# Side-chain swaps in a nanobody against an Arm DNA-binding domain-containing protein

A methionine, flanked in space by leucine, alanine and proline, marked a nonpolar patch in an otherwise largely polar site. The site belonged to the target, an Arm DNA-binding domain-containing protein from Gammaproteobacteria. All structures and binding effects described here were predicted by computation, and none was measured.

Target sequence: MPLTEIAAKQAKWSGKPSGDKLADEKGLFLLINKSGKYWRLKYRFAGKEKKLSIGVYPEISLKEARVQRDEARRMIAEGVDPSLVRKQNKAAIRLASENSFEALAREWHQSQLALWCIFRSKMNTYSGLK

Starting nanobody: QVQLVESGGGSVQAGGSLRLSCAASGNIRHITRMGWFRQGPGKEREGVASIFPSGGTTYYTDSVKGRFTISQDNAKNTIYLQMNSLKPEDTAMYFCAGNFPFQGYFSNPAYVAYWGRGTQVTVSS

The two are predicted to dock like this:
């Protein structure tokens, strides 16, 4: 059964140390723990079961989480591991903050992300930005 | 390659209004959420409001709810922040920001990929 916004809003941590999970569809679920509510995507890649961190509820809505799930699933279909992309993005952000005037690492990373977004635009998906 | 350019800052009396704009250009298709941060004198940079352009969903920090409204013009790759009922504590440098895919904790500046240079907002009592 697909998750509802009401269910996501009303969900409470039961106290279980591993957290509570509320499933949506296509591998998306909401993880509830002591710290908050987190969108995750369960998927398989190269024969391994993996989980992608998407974002934090309620800042990231159910609608937005589903859009990002579908983008991640598109990457998987094209042989790209979305967890690796996320890890690389996080590293690029940390490097840029430590070296405010070193634009080269940021430019390299942006070039790699632009290649992925060219692929997304061929799916006729409009994000609100050109 | 990504450029975020803010405008619309200035000085205003308490109770007044200002409207900020942020135009995005370059290789911007991978930006998933855009929004505004602010940094007051001697304070840490804090998230104010954000918008998910693909669906138009918005998020606001509690201190600005009901006073500030974020919006977008997709044709111009621009977001706006309408700031009403301004208070002296709203005085800050306001920064436009955008994040990468799967970095969905936008309110924390550690998760922001792109920053504008900022526009000053000063609210006098």
């Amino acid at each position: 059964m697909p998750l509802t916004e009401i269910a996501a809003k009303q969900a409470k941590w039961s106290g279980k140390p591993s957290g509570d999970k509320l499933a949506d569809e296509k591998g998306l679920f909401l993880l509830i723990n002591k710290s908050g509510k987190y969108w995750r995507l369960k998927y398989r890649f190269a024969g391994k079961e993996k989980k992608l961190s998407i974002g934090v509820y309620p800042e990231i809505s159910l609608k937005e989480a589903r859009v990002q799930r579908d983008e991640a699933r598109r990457m998987i279909a094209e042989g790209v591991d979305p967890s690796l992309v996320r890890k690389q993005n996080k590293a690029a952000i940390r490097l840029a903050s430590e070296n405010s005037f070193e634009a080269l690492a940021r430019e390299w990373h942006q070039s790699q992300l632009a290649l992925w977004c060219i692929f997304r635009s061929k799916m006729n998906t409009y994000s609100g930005l050109k | 390659q990504v450029q975020l350019v803010e405008s619309g800052g200035g000085s205003v009396q308490a109770g007044g209004s200002l409207r900020l704009s942020c135009a995005a250009s370059g290789n911007i298709r991978h930006i998933t959420r855009m929004g505004w941060f602010r940094q007051g004198p001697g304070k840490e940079r804090e998230g104010v409001a954000s918008i998910f352009p693909s669906g138009g969903t918005t998020y606001y920090t509690d201190s600005v709810k009901g006073r500030f409204t974020i919006s977008q013009d997709n044709a111009k790759n621009t977001i706006y922040l309408q700031m009403n009922s301004l208070k002296p504590e709203d005085t800050a440098m306001y920064f436009c920001a955008g994040n990468f895919p799967f970095q969905g904790y936008f309110s924390n500046p550690a998760y922001v990929a792109y920053w504008g240079r900022g526009t000053q907002v000063t609210v006098s009592s």

Numbering runs sequentially along each chain, without an antibody scheme. In the starting nanobody, the first lead, Phe102 of the CDR3 loop lay against target Leu52, Gln68, Ala72, Met75, Pro82 and Arg86. Nearby, binder Gly104 formed backbone hydrogen bonds with target Ile54 and Val56, while Arg33 of CDR1 made a salt bridge with target Glu64.

## Ser102 and Leu112

Serine in place of Phe102, with leucine in place of Val112, gave a far poorer predicted binder. No reliable pose emerged. Since Val112, also in CDR3, had only grazed target Ile93, removing the ring from the nonpolar patch was the likelier cause.

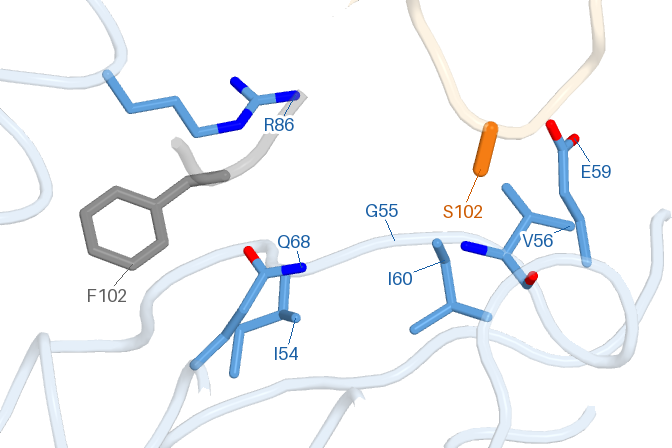
Serine in place of Phe102, overlaid on the earlier pose near target Gln68 and Arg86, with the old side chain gray, the new orange and the target blue. Here and below, any dashes link polar atoms that lie close in one sampled model; a bond that most other predictions lack is treated as absent in the text.

## Thr55 and Arg100

With threonine in place of Gly55 and arginine in place of Phe100, the variant was a poorer predicted binder. Thr55 in CDR2 settled against target Lys63, but Arg100 in CDR3 kept target Asn89 while losing Ile93, perhaps because a charged group suited that nonpolar neighbor badly. Binder Gly104 also lost its bond to target Val56.

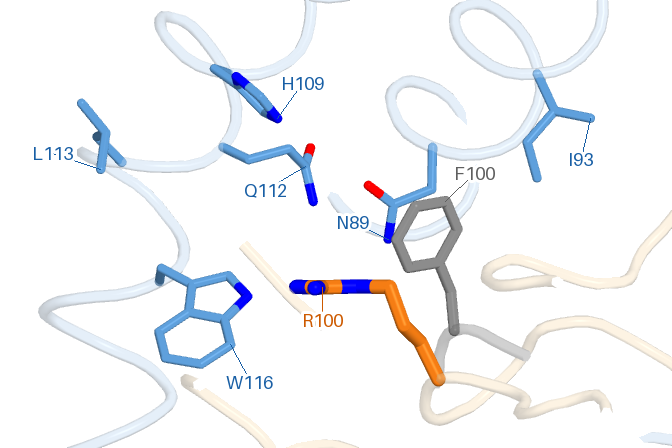
Arginine in place of Phe100, with target Asn89 and Ile93.

## Tyr52 and Val111

Tyrosine in place of Phe52 and valine in place of Tyr111 made a much poorer predicted binder. Phe52 in CDR2 had rested on target Glu64 and Val67, and Tyr111 in CDR3 had brushed target Ile93. Without a dependable pose, contacts could not explain the loss.

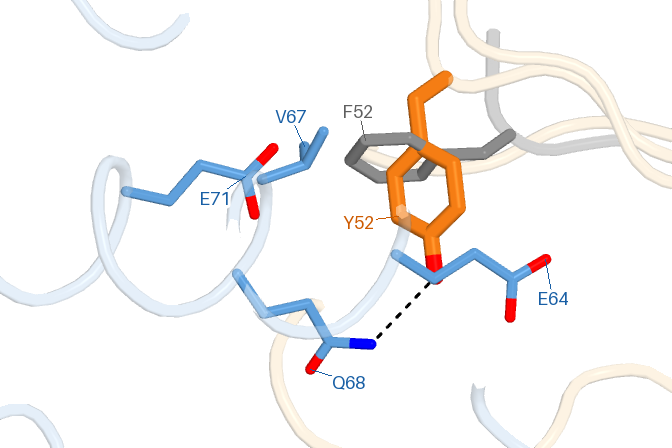
Tyrosine in place of Phe52, with target Glu64 and Val67.

## Ser102 and Ser105

Serines in place of Phe102 and Tyr105 produced a far poorer predicted binder. The variant could not be placed confidently, plausibly because small polar groups replaced both the ring on the methionine patch and the ring covering target Val56.

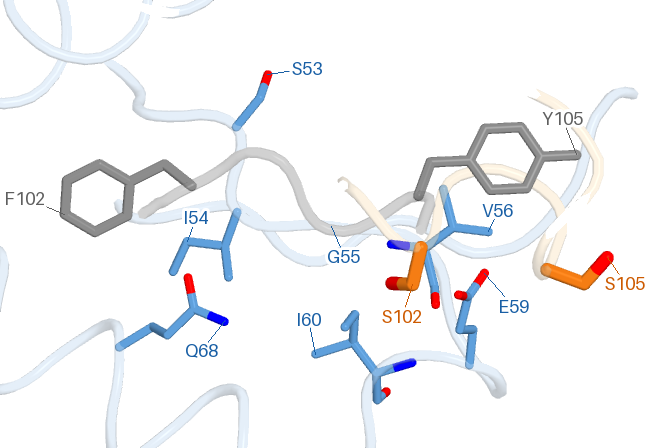
Serines in place of Phe102 and Tyr105, overlaid on the earlier pose, with target Val56 and Gln68.

## Phe30 and Val110

The variant with phenylalanine in place of His30 and valine in place of Ala110 was a much poorer predicted binder. His30 in CDR1 had leaned on target Leu113, and Ala110 in CDR3 had skimmed target Ile93. Both swaps added bulk, but an uncertain pose left the cause open.

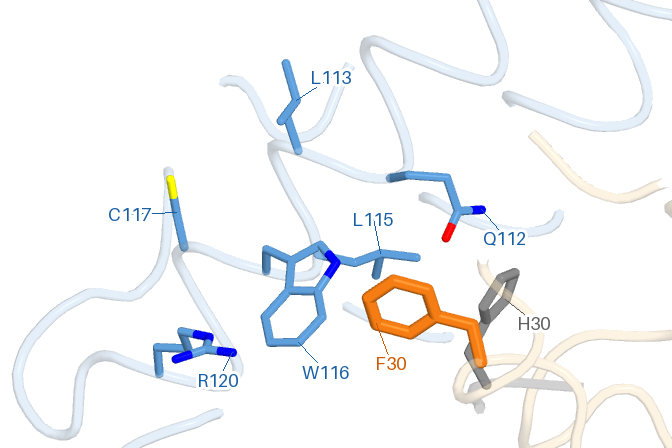
Phenylalanine in place of His30, with target Leu113 and Trp116.

## Ser57 and Tyr100

Serine in place of Thr57, with tyrosine in place of Phe100, gave a better predicted binder that became the current lead. Where threonine had made only glancing contact, Ser57 in CDR2 hydrogen-bonded to target Ser61. Tyr100 kept the ring's contacts with target Asn89 and Ile93 and added Ala92, His109 and Leu113. Binder Tyr114 also gained a hydrogen bond to target Gln110. Either swap could have supplied the benefit.

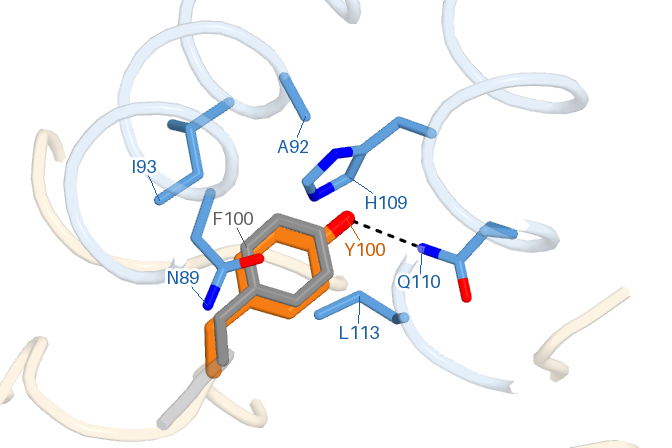
Tyrosine in place of Phe100, with target Asn89, Ala92 and Ile93.

## Asp50 and Asp102

Aspartates in place of Ser50 and Phe102 made a far poorer predicted binder than the current lead. No convincing pose was found. Burying a charge in the methionine patch would probably be costly, and Asp50 in CDR2 may have repelled target Glu59, which serine had just reached.

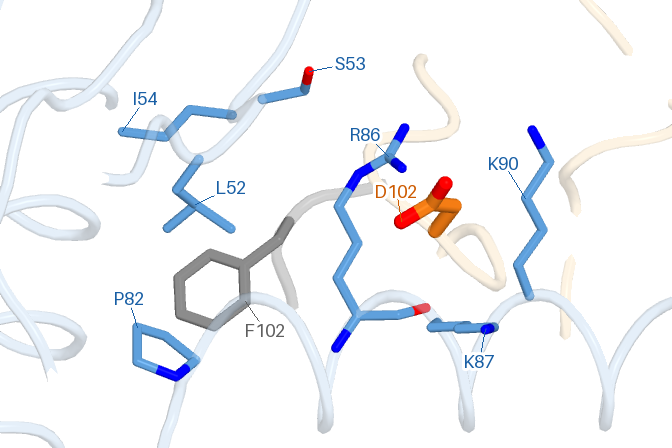
Aspartate in place of Phe102, overlaid on the earlier pose, with target Leu52, Pro82 and Arg86.

## Arg106 and Gly110

With arginine in place of Phe106 and glycine in place of Ala110, the nanobody was a much poorer predicted binder. It shifted, and position 106 lost its backbone hydrogen bond to target Glu59. Arginine formed no salt bridge in return, and glycine may have loosened CDR3.

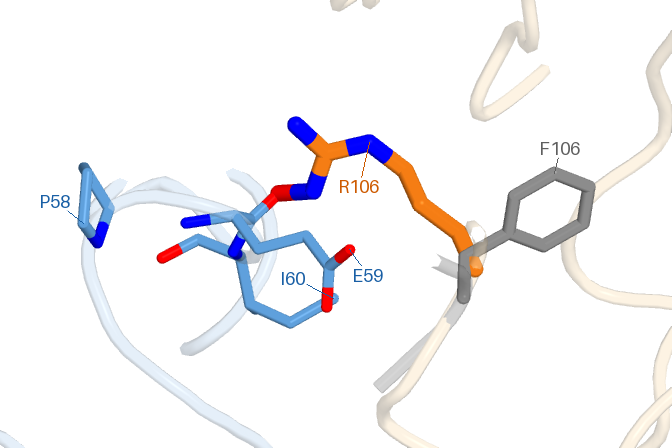
Arginine in place of Phe106, with target Pro58, Glu59 and Ile60.

## Trp29

Tryptophan in place of Arg29 yielded a poorer predicted binder. The CDR1 arginine had lightly touched target Phe119, Arg120 and Lys130, whereas the indole lay against that lysine. Losses elsewhere may have outweighed this gain: binder Tyr100 left target Ala92, and binder Tyr114 lost its bond to target Gln110.

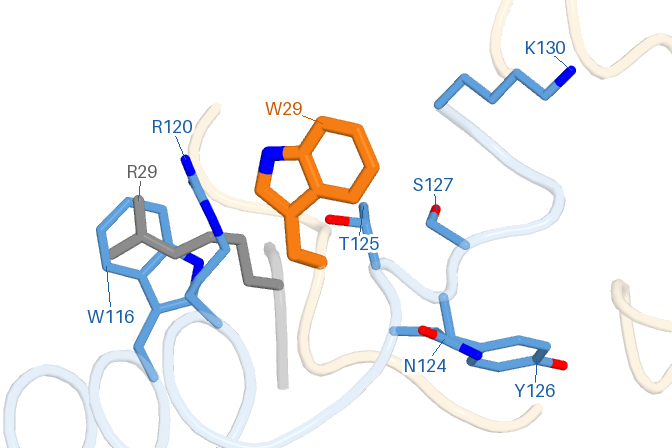
Tryptophan in place of Arg29, with target Arg120 and Lys130.

## Arg101

Arginine in place of Pro101 resulted in a far poorer predicted binder. This CDR3 position traded target Phe119 for Met75, the pose moved, and binder Tyr100 lost target Ala92 and Leu113. Proline's rigid ring may have helped orient the aromatic residues on either side.

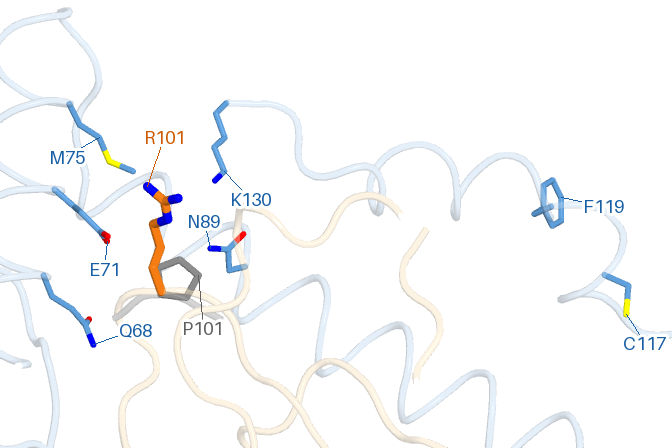
Arginine in place of Pro101, with target Met75 and Phe119.

## Leu55

Leucine in place of Gly55 made a better predicted binder and was carried forward. Glycine had scarcely reached target Lys63, but leucine nestled against Lys63, Glu64 and Val67 of that helix. It probably suited both the valine and the nonpolar stems of the charged residues. Nearby, binder Ser57 switched its hydrogen bond from target Ser61 to Glu64.

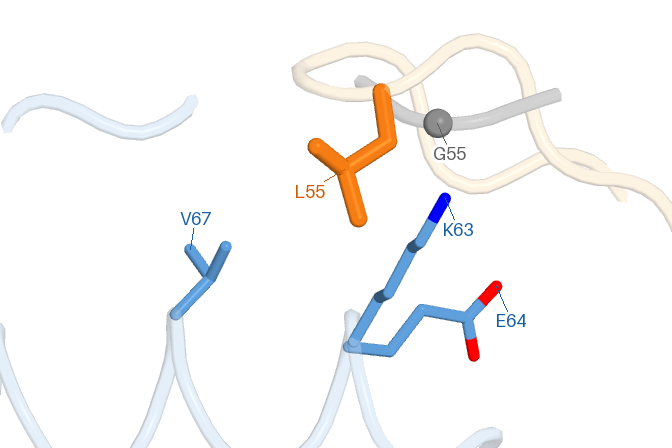
Leucine in place of Gly55, with target Lys63, Glu64 and Val67.

## Leu52 and Ser104

The variant carrying leucine in place of Phe52 and serine in place of Gly104 was a much poorer predicted binder. In its altered pose, Leu52 retained only target Glu64, and position 104 lost its backbone bonds to target Ile54 and Val56. Pairing with that strand may require glycine's small size and flexibility, although neither swap was tested alone.

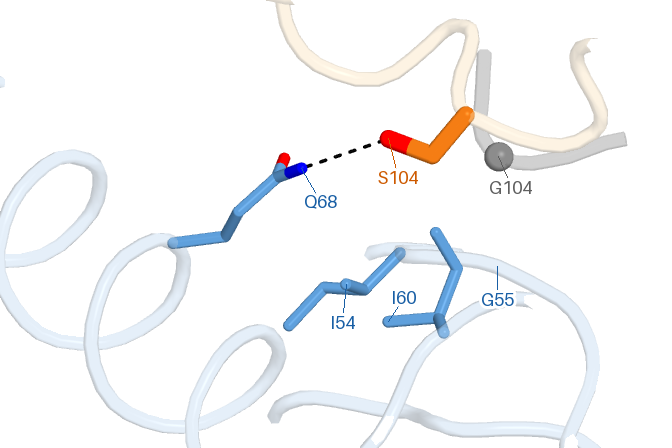
Serine in place of Gly104, with target Ile54 and Gly55.

## Ser52 and Leu103

Serine in place of Phe52 and leucine in place of Gln103 produced a better predicted binder, and both entered the current lead. Ser52 gave up the ring's packing and merely grazed target Glu64. Leu103 in CDR3 replaced a hydrogen bond to the backbone of target Arg86 with packing against that residue, while still touching target Asn89. As the pose shifted, binder Arg33, Tyr105 and Tyr111 gained packing with target Glu64, Gly55 and Lys90, respectively. This seating apparently outweighed lost contacts with target Leu113, Phe119 and Met123.

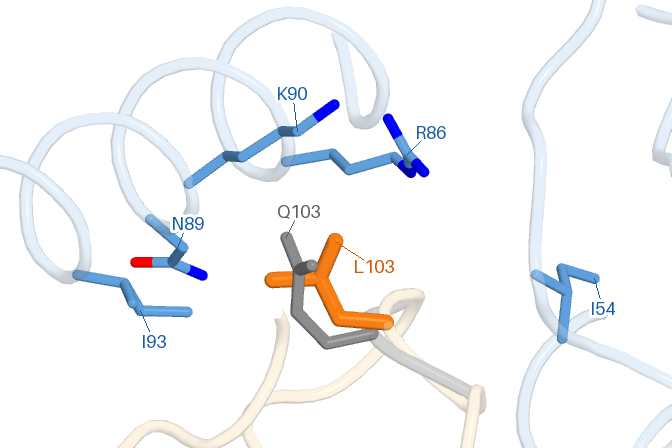
Leucine in place of Gln103, with target Arg86 and Asn89.

## Phe100 and Ile103

Phenylalanine in place of Tyr100, with isoleucine in place of Leu103, gave a far poorer predicted binder. The ring kept its partners, but Ile103 exchanged target Arg86 for Lys90, the nanobody moved, and its Tyr105 lost target Tyr38. Branching next to the backbone may have fitted badly, though the missing hydroxyl could also have mattered.

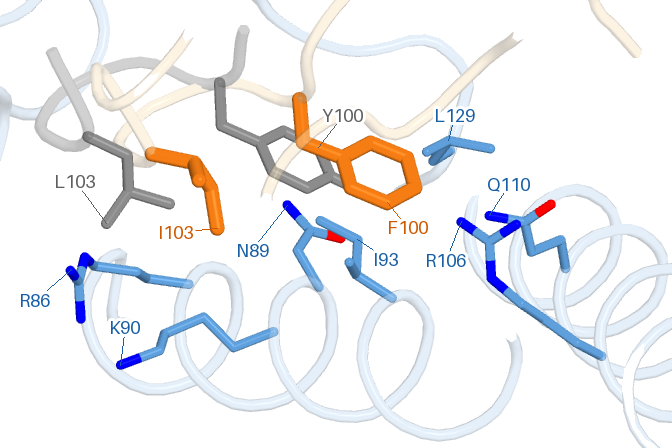
Phenylalanine and isoleucine in place of Tyr100 and Leu103, with target Arg86, Asn89 and Ile93.

## Lys57 and Gly100

With lysine in place of Ser57 and glycine in place of Tyr100, the variant was a much poorer predicted binder. Lys57 made closer contact than serine had, lying along target Lys63 and Glu64. That seemingly could not repay the loss of the ring against target Asn89 and Ile93, as glycine made no lasting contact.

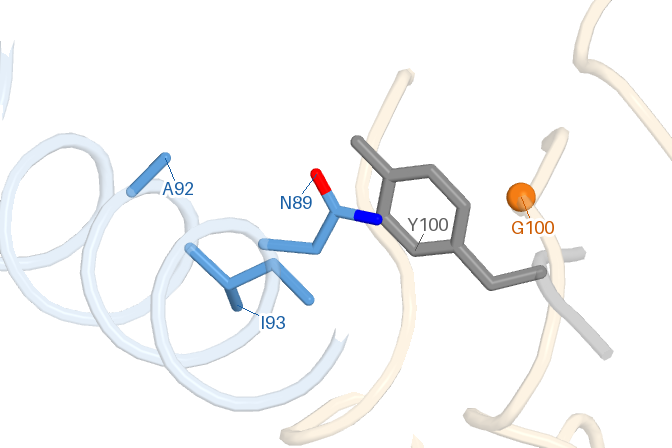
Glycine in place of Tyr100, with target Asn89, Ala92 and Ile93.

## Pro105 and Lys106

Proline in place of Tyr105 and lysine in place of Phe106 yielded a far poorer predicted binder. Its placement was unreliable. Tyr105 had covered target Tyr38, Gly55 and Val56, and proline may also have distorted the neighboring backbone that bonded to target Glu59.

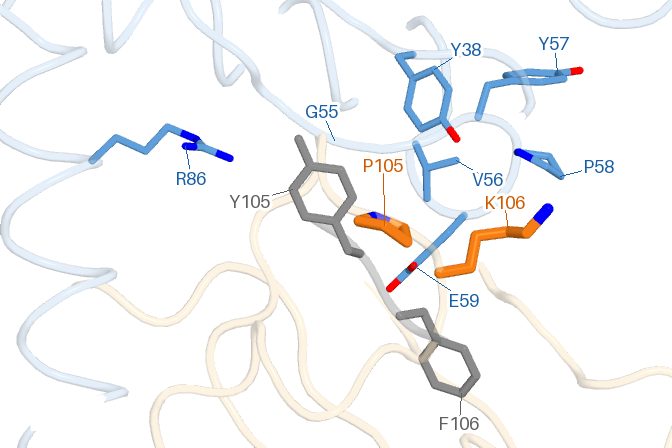
Proline and lysine in place of Tyr105 and Phe106, overlaid on the earlier pose, with target Tyr38, Val56 and Glu59.

## Arg102

Arginine in place of Phe102 made a much poorer predicted binder. No trustworthy pose remained. This single swap isolated the position, suggesting that a long, charged side chain could not substitute for a nonpolar ring beside target Leu52, Met75 and Pro82.

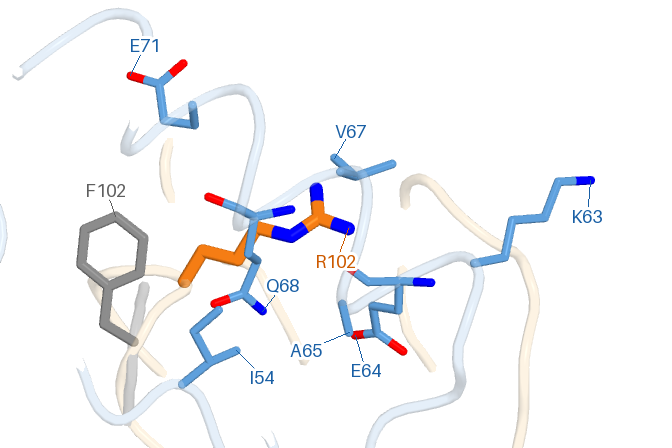
Arginine in place of Phe102, overlaid on the earlier pose, with target Gln68 and Glu71.

## Tyr106 and Asp112

The variant with tyrosine in place of Phe106 and aspartate in place of Val112 was a far poorer predicted binder. Phe106 had bonded through its backbone to target Glu59, and Val112 had brushed target Ile93. A charge near that isoleucine may have been unfavorable, but no secure pose emerged to show the cause.

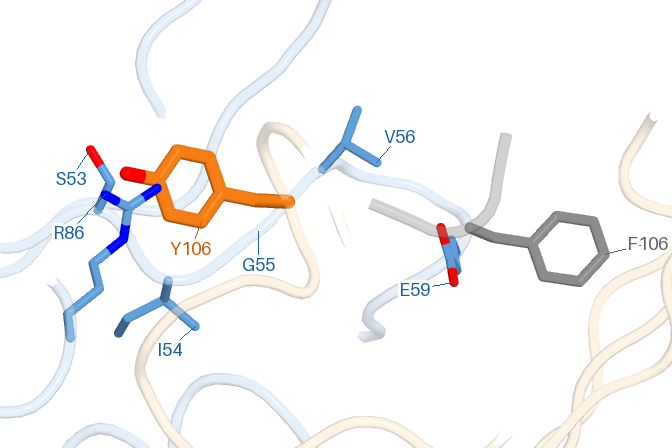
Tyrosine in place of Phe106, overlaid on the earlier pose, with target Val56 and Glu59.

## The resulting design and the target's preferences

The best design carried Ser52, Leu55, Ser57, Tyr100 and Leu103. It was a far better predicted binder than the starting nanobody, with a confidently modelled interface.

Final nanobody: QVQLVESGGGSVQAGGSLRLSCAASGNIRHITRMGWFRQGPGKEREGVASISPSLGSTYYTDSVKGRFTISQDNAKNTIYLQMNSLKPEDTAMYFCAGNYPFLGYFSNPAYVAYWGRGTQVTVSS

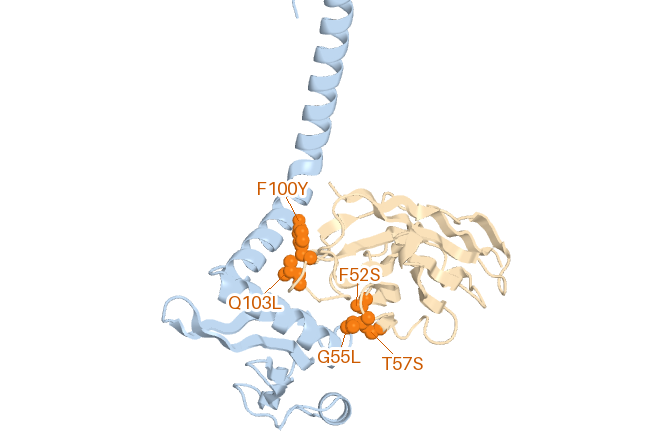
The final complex, with the target pale blue, the binder pale orange and side chains that differ from the start as orange spheres.

The predictions favored an interface carried by the binder's CDR3. Its core was a nonpolar ring at 102 on the patch around target Met75, with glycine at 104 pairing with the target's strand. Around these, they favored tyrosine at 100 against target Asn89 and Ile93, leucine at 103 against target Arg86, and tyrosine at 105 over target Tyr38 and Val56. Outside CDR3, leucine at 55 was the only gain shown by a single swap, while serine at 52 was favored together with Leu103. Binder Arg33, Tyr59 and the Phe106 backbone engaged target Glu59, with Arg33 also bridging to target Glu64.

The predictions disfavored charged or small polar residues at binder position 102, arginine at 101 and tryptophan at 29. Variants that removed the ring at 100 or altered positions 104 to 106 were also poorer predicted binders, although that evidence came entirely from paired swaps.